# Side-chain replacements in a nanobody directed at ClpS

The site on ClpS, the adapter protein of the ATP-dependent Clp protease, poses a mixed chemical problem. A polar loop carrying aspartates lies beside helices in which methionine, leucine and valine mingle with histidine and threonine. A binder must cover nonpolar surface while compensating any polar groups it removes from water.

Target sequence: MTDKAGDWQEHGPQVEEAPPQVKRPPLFKVIILNDDYTPMDFVVEVLQKFFHMDRARATQVMLHVHTRGEGVCGVFSRDVAETKVNQVNDWSRQHEHPLMCTLKEA

Starting nanobody sequence: EVQLVESGGRLVRTGGSLRLSCAASGRTSSIYVVGWFRQAPGKEREVVAAILLSSGTTWHADFVKGRFTISRDNAKNTVYLQMNSLKPEDTAVYYCAASRPKISPMSFAYWGQGTQVTVSS

Predicted starting complex, target first:
């Protein structure tokens, strides 16, 4: 079924989820989640400290988290993303804030 | 307490422009973020834009980028939404809302009564 004129293909159908098979290591989004208690200025500080954003960019990401419920802080390899998640969560707990950071495959 | 009053909503043609105002009164020193939201009939309320009052830093939803601009005049305790290149799908009641200083951004605590914007073909 690869002989369609002018088209291309495929391949798809036959192989159920084959297209998602990644030929390169997957990347992960690092995401912070909104909550009812973490101060806005703390979120800005976290973004500057761990994701190296300048203040203007960090504030925009904070407002995105505020308005949409979550925001992407960056995209990294799995090991780096896990390290960033741990750093943010540990720092947040050290400062007694419930800010939650997690990762999702990009 | 904080009171928010929107104004400026009206009927405009597709492609037209309109500026909404949100006047704040009361304990305005406790407001950190002001947002504009909209709700069309039968749809859930959605955020349009937000501004951090201390720095003037803004955020705009993707569906309005390039067309709408949030701004502030701290001397007048007023936040604006400049709406350009209006489309029929922008028809909605527009609300301004303000966050509390002690509570997460998900907690917009103060809401205006809304102003109707109608965009005709």
């Amino acid at each position: 079924m690869t002989d369609k004129a002018g088209d291309w293909q495929e391949h798809g159908p036959q192989v159920e989820e084959a297209p998602p098979q990644v030929k390169r290591p997957p990347l992960f989004k690092v995401i912070i989640l909104n909550d009812d208690y973490t101060p806005m200025d703390f979120v800005v500080e976290v973004l500057q400290k761990f994701f190296h954003m300048d203040r203007a960019r960090a504030t925009q990401v904070m407002l995105h988290v505020h308005t949409r419920g979550e925001g992407v802080c960056g995209v990294f390899s799995r090991d780096v993303a896990e390290t960033k998640v741990n750093q943010v969560n540990d720092w947040s707990r050290q400062h007694e804030h419930p800010l939650m950071c997690t990762l999702k495959e990009a | 307490e904080v009171q928010l009053v929107e104004s400026g909503g009206r009927l405009v043609r597709t492609g037209g422009s309109l500026r909404l105002s949100c006047a704040a009164s009361g304990r305005t020193s406790s407001i950190y973020v002001v947002g504009w939201f909209r709700q069309a009939p039968g749809k859930e309320r959605e955020v349009v834009a937000a501004i951090l009052l201390s720095s003037g830093t803004t955020w705009h939803a993707d569906f309005v980028k390039g067309r709408f601009t949030i701004s502030r005049d701290n001397a007048k305790n007023t936040v604006y939404l400049q709406m350009n290149s209006l489309k029929p799908e922008d028809t909605a009641v527009y609300y301004c809302a303000a966050s509390r200083p002690k509570i997460s951004p998900m907690s917009f605590a103060y809401w205006g009564q809304g102003t109707q914007v109608t965009v005709s073909s």

All structures and outcomes here are computed predictions, assessed at the interface, rather than measurements. Each design is made from and compared with the working design, the best one so far.

(1) Val33→Asn in CDR1 is combined with Ala50→Met in CDR2. Val33 rests against target Met40, Leu63 and His66, while Ala50 grazes target Leu63 and Thr67. Against the target, the pair makes for a far worse predicted binder, with no reliable bound structure. A polar amide may suit this largely nonpolar patch poorly, or methionine may crowd it, but the two effects cannot be separated.

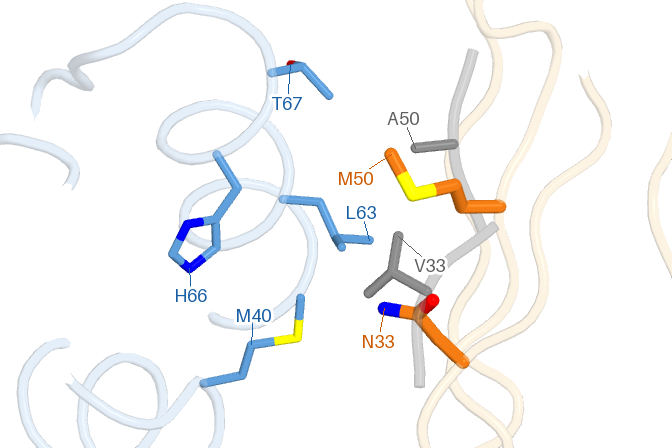
Val33→Asn and Ala50→Met near target Met40, Leu63, His66 and Thr67, with old side chains gray, new ones orange and target residues blue. These views use one predicted model apiece and draw its polar contacts as dashes; the description keeps to bonds found in a majority of the models.

(2) Ser107→Ile alters a CDR3 residue that has no steady contact with the target. In the prediction, the replacement hurts binding severely, and the nanobody cannot be placed with confidence. Direct contacts do not explain this, although a bulky, branched side chain might disturb the shape of CDR3.

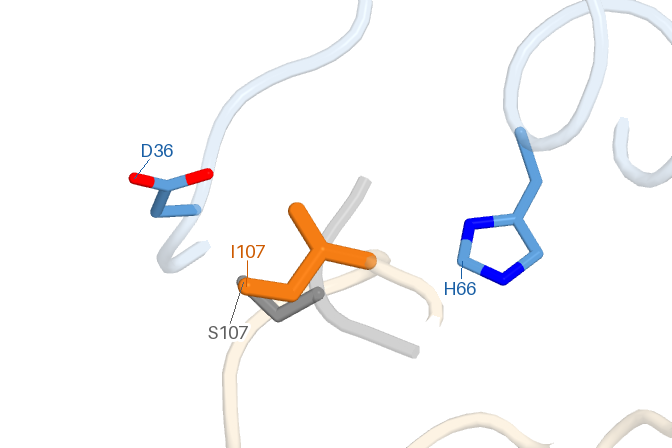
Ser107→Ile, shown with target Asp36 and His66.

(3) Leu52→Asp changes a CDR2 residue that lies against target Thr59. Predicted affinity weakens sharply, and no dependable complex emerges. A likely reason is that a carboxylate is costly to strip of water where leucine supplied a nonpolar contact.

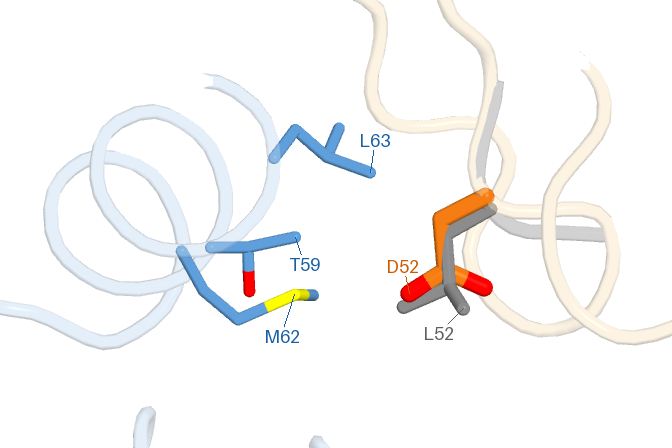
Leu52→Asp beside target Thr59, Met62 and Leu63.

(4) Ser104→Gly removes a CDR3 side chain that touches target Asp36. This makes for a far better predicted binder, which becomes the working design. The Gly104 backbone hydrogen-bonds to target His66. Binder Lys102 gains contact with target Tyr37, and binder Ile103 with target Met62 and Val65. Glycine's small size and conformational freedom probably let the neighboring residues settle more closely into the site.

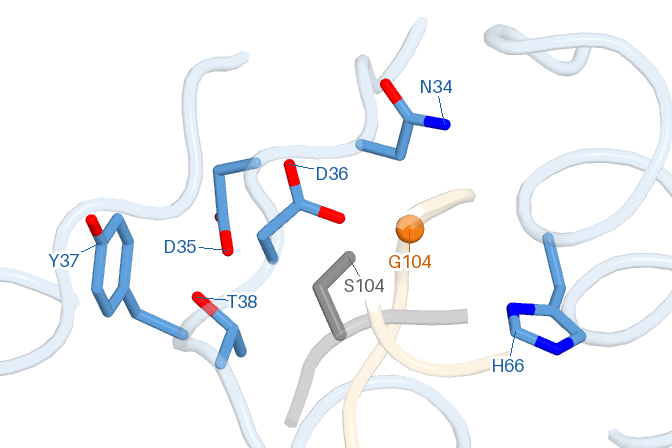
Ser104→Gly with target His66 and the loop from Asn34 to Thr38.

(5) Met106→Arg replaces a CDR3 residue that leans on target Asp36 and hydrogen-bonds to it through the backbone. The replacement helps computed binding and is carried forward. Arg106 keeps both contacts. Its positive charge plausibly complements the acidic target loop, although no salt bridge is seen.

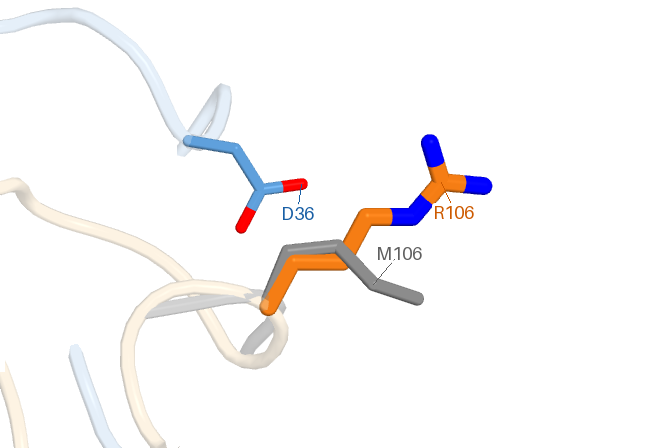
Met106→Arg next to target Asp36.

(6) Ser99→Asn changes a CDR3 residue that hydrogen-bonds to target His66. Expected affinity falls steeply, and the binding mode becomes uncertain. Asparagine can also form hydrogen bonds, but its larger amide may not fit the space or geometry that serves a short hydroxyl.

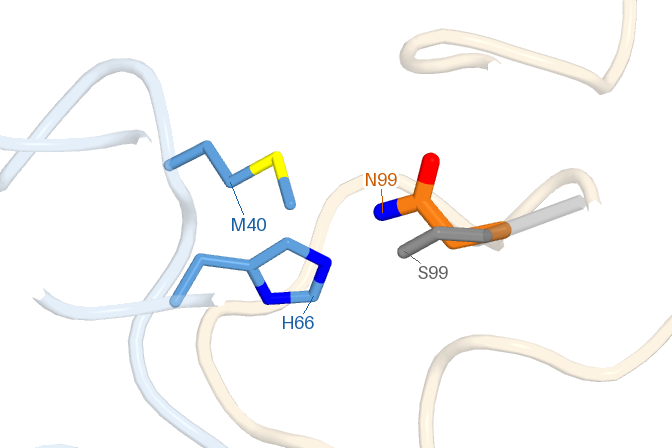
Ser99→Asn with target Met40 and His66.

(7) Thr57→Tyr in CDR2 accompanies Lys102→His in CDR3. Thr57 contacts target Thr59 and Gln60, and Lys102 lies against target Tyr37. Together they make for a worse modelled binder. Tyr57 meets target Arg55, Ala56 and Thr59, while His102 spans target Tyr37, Thr38 and Pro39. Binder Ile103 now touches target Asp35 but loses its backbone hydrogen bond to it. That loss, or the loss of lysine's charge, may outweigh the broader contact, though neither replacement can be singled out.

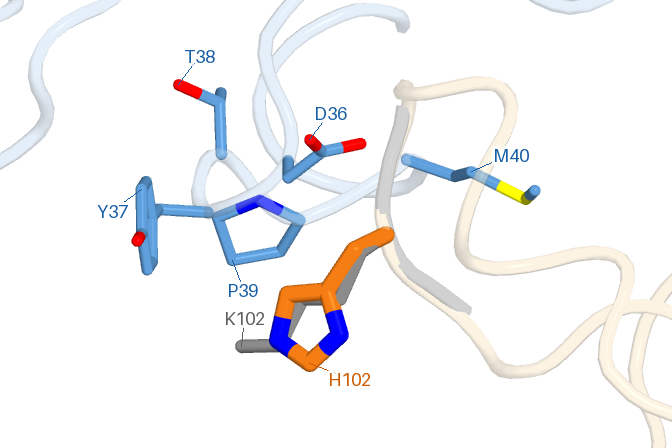
Lys102→His along target residues Asp36 to Met40.

(8) Trp59→Asp replaces a CDR2 residue that covers target Leu63, His64, Thr67 and Arg68 and hydrogen-bonds to His64. It neither appreciably helps nor hurts predicted binding, and tryptophan is retained. Asp59 still touches target Leu63 and His64, hydrogen-bonds to the latter, and adds a salt bridge to target Arg68. The ion pair appears to offset the lost aromatic surface.

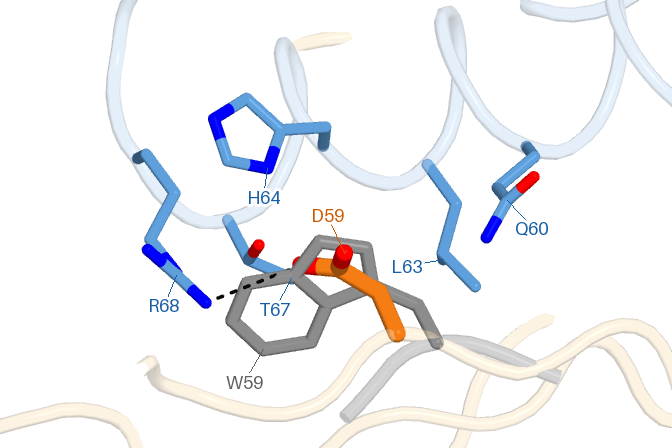
Trp59→Asp facing target Leu63, His64, Thr67 and Arg68.

(9) Lys102→Asn shortens and neutralizes the side chain resting on target Tyr37. Modelled affinity weakens. Asn102 still touches Tyr37 and hydrogen-bonds to its backbone, but the neighboring bonds rearrange. Binder Ile103 exchanges its backbone bonds to target Asp35 and Asp36 for one to target His66, while binder Gly104 switches from His66 to Asp35. This pairing may be less favorable, and the missing charge may also matter.

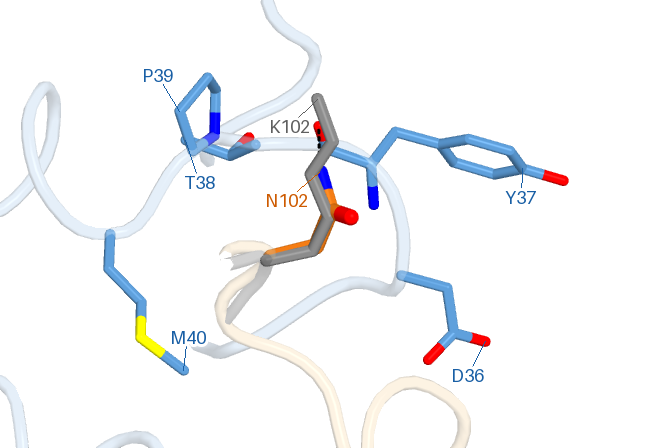
Lys102→Asn with target Asp36, Tyr37, Thr38 and Pro39.

(10) Leu52→Tyr and Lys102→Gly alter residues that contact target Thr59 and Tyr37, respectively. The combination makes for a worse predicted binder. Tyr52 reaches target Met40, Thr59, Met62 and Leu63 and hydrogen-bonds to target Asp41, whereas Gly102 only skims the site. The loss of lysine may outweigh the added contacts, but the effect of tyrosine alone is unknown.

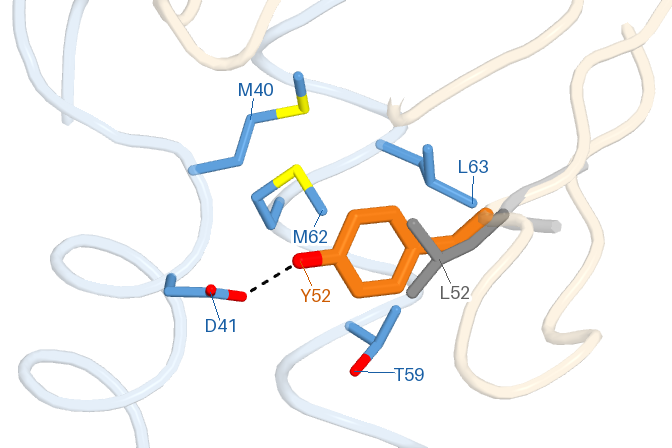
Leu52→Tyr among target Met40, Asp41, Thr59, Met62 and Leu63.

(11) Pro105→Asn changes a CDR3 residue that, in the working design, lightly brushes target Asn34, Asp36 and His66. The replacement hurts computed binding. Asn105 makes a backbone hydrogen bond to target Asp36, but binder Ile103 loses its backbone bond to target Asp35. Proline's ring probably contributes by restraining the shape of CDR3.

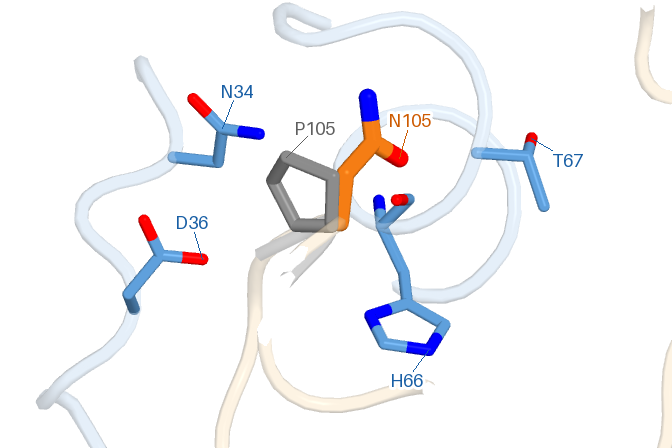
Pro105→Asn near target Asn34, Asp36 and His66.

(12) Lys102→Gly, now made alone, removes the side chain lying on target Tyr37. Predicted affinity declines. Gly102 makes only glancing contact with target Asp36 through Met40 and with His66. Because the histidine and asparagine designs keep the Tyr37 contact and also fare worse, that contact seems insufficient by itself. Lysine's length and positive charge near the acidic loop offer an explanation consistent with all three residues.

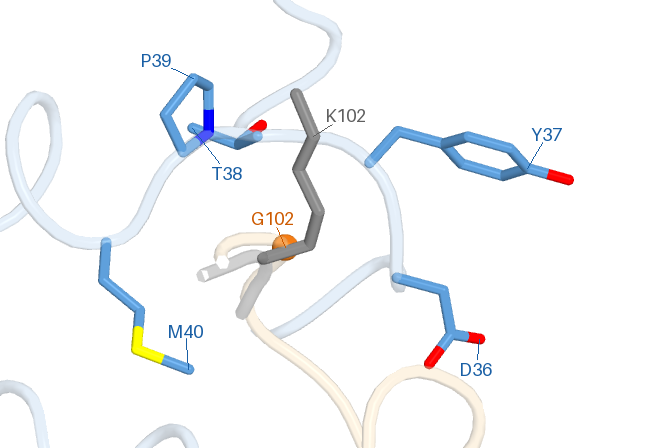
Lys102→Gly beside target residues Asp36 to Met40.

(13) Ser99→Met is paired with Ile103→Leu in CDR3. Ser99 hydrogen-bonds to target His66. Ile103 nestles among target Asn34, Thr38, Val43, Met62, Val65 and His66, with its backbone bonded to those of target Asp35, Asp36 and Thr38. The pair makes for a far worse computed binder, with no trustworthy docked arrangement. Methionine, like asparagine, may be too large for position 99, and leucine's different branching may fit the pocket poorly. Either could be responsible.

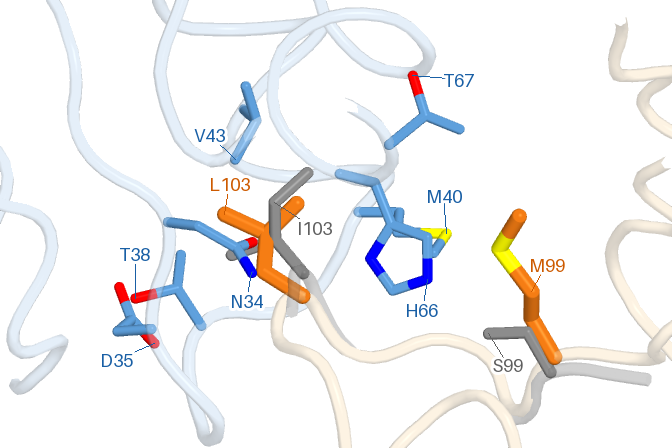
Ile103→Leu and Ser99→Met with target Asn34, Asp35, Thr38, Met40, Val43 and His66.

(14) Pro101→Gly and Phe108→Trp both fall in CDR3. Pro101 shares a backbone hydrogen bond with target Met40, and Phe108 sits against target His66. The pair helps predicted binding, and both enter the working design. Each new residue preserves the earlier contact, and binder Pro105 now rests more firmly on target Asp36. A larger ring may cover the histidine better, or removing proline may relax the loop; the credit cannot be divided.

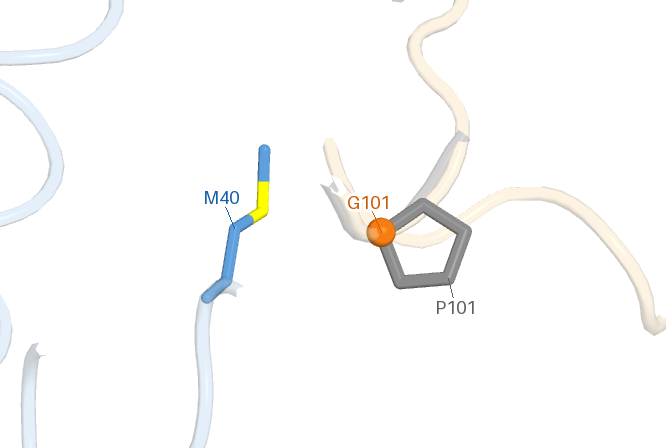
Pro101→Gly next to target Met40.

(15) Gly101→Lys adds a long, positive side chain where the binder backbone bonds to target Met40. Expected affinity is left about as it is, and glycine stays. The same hydrogen bond persists, suggesting that the side chain takes little part in the interface.

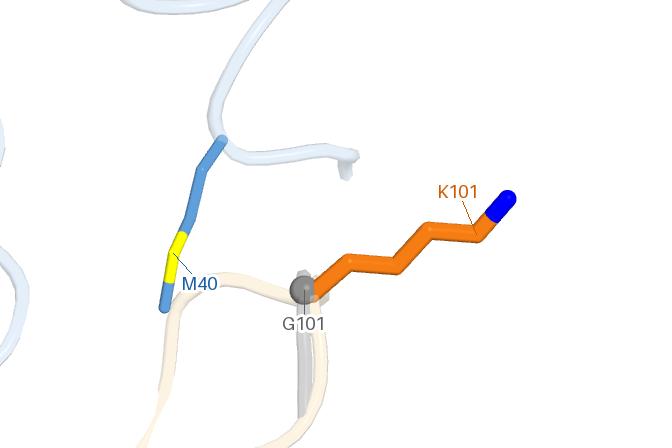
Gly101→Lys next to target Met40.

(16) Gly101→Asp places a negative charge at the same backbone contact with target Met40. This makes for an essentially unchanged predicted binder and is not carried forward. The hydrogen bond again survives. Tolerance of either charge supports the inference that this position acts through its main chain.

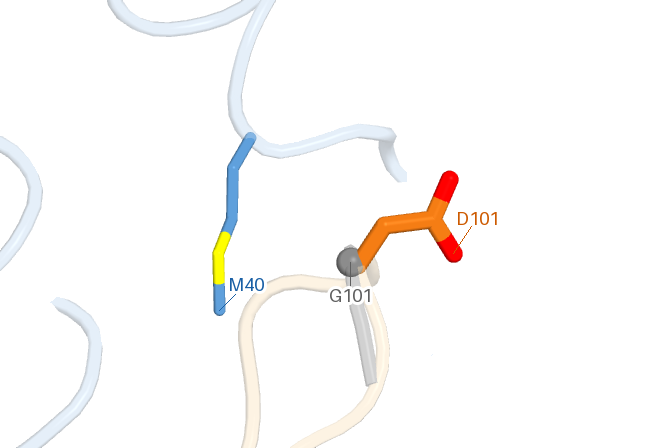
Gly101→Asp next to target Met40.

(17) Arg100→Lys exchanges basic residues at a CDR3 position in marginal contact with target Met40. It does little to help or hurt modelled binding, and arginine is kept. Lys100 touches Met40 just as faintly, and with the charge conserved, the target presumably encounters little difference.

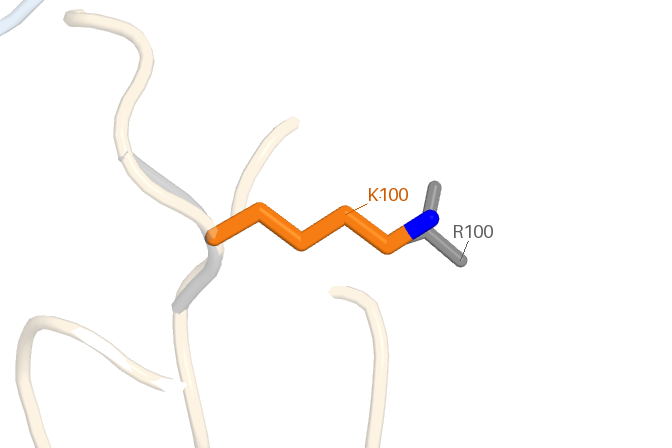
Arg100→Lys, with no target residue close enough to be drawn.

The best design overall is design 14, which carries Pro101→Gly, Ser104→Gly, Met106→Arg and Phe108→Trp. It is predicted to bind far better than the starting nanobody, and its interface is modelled with confidence.

Final sequence: EVQLVESGGRLVRTGGSLRLSCAASGRTSSIYVVGWFRQAPGKEREVVAAILLSSGTTWHADFVKGRFTISRDNAKNTVYLQMNSLKPEDTAVYYCAASRGKIGPRSWAYWGQGTQVTVSS

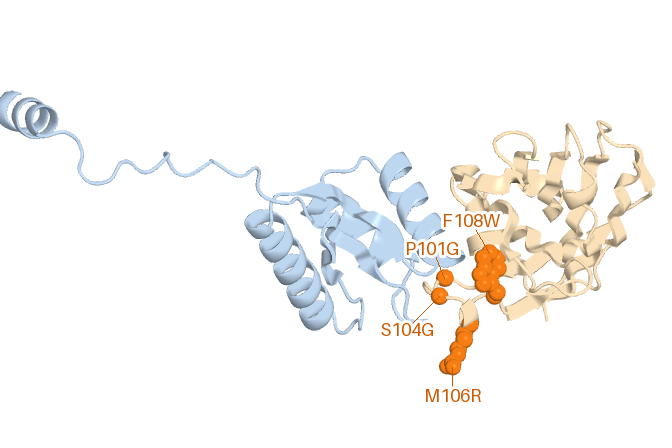
The final complex, with the target pale blue, the binder pale orange and side chains that differ from the start as orange spheres.

The predictions favor a CDR3 that pairs its backbone with the target's acidic loop while seating Ile103 against target Val43, Met62 and Val65. Around that anchor, the binder does best with glycine at 104, proline at 105 and long, positive side chains at 102 and 106. Target His66 is met by the small, polar Ser99, the Gly104 backbone and an aromatic ring at 108, where tryptophan is favored in combination with Gly101.

On the target helices, the preferred binder keeps nonpolar Val33, Val47 and Leu52 alongside Thr57, although Val47 is untested. Binder position 59 accepts either a broad aromatic ring or an aspartate that pairs with target Arg68. Position 100 accepts arginine or lysine, and 101 accepts glycine or either charge.

The predictions most strongly disfavor aspartate at binder position 52, enlargement of Ser99, isoleucine at 107, and asparagine at 33 combined with methionine at 50. They also disfavor added contacts that come at the cost of the backbone hydrogen bonds between Ile103 and the target loop.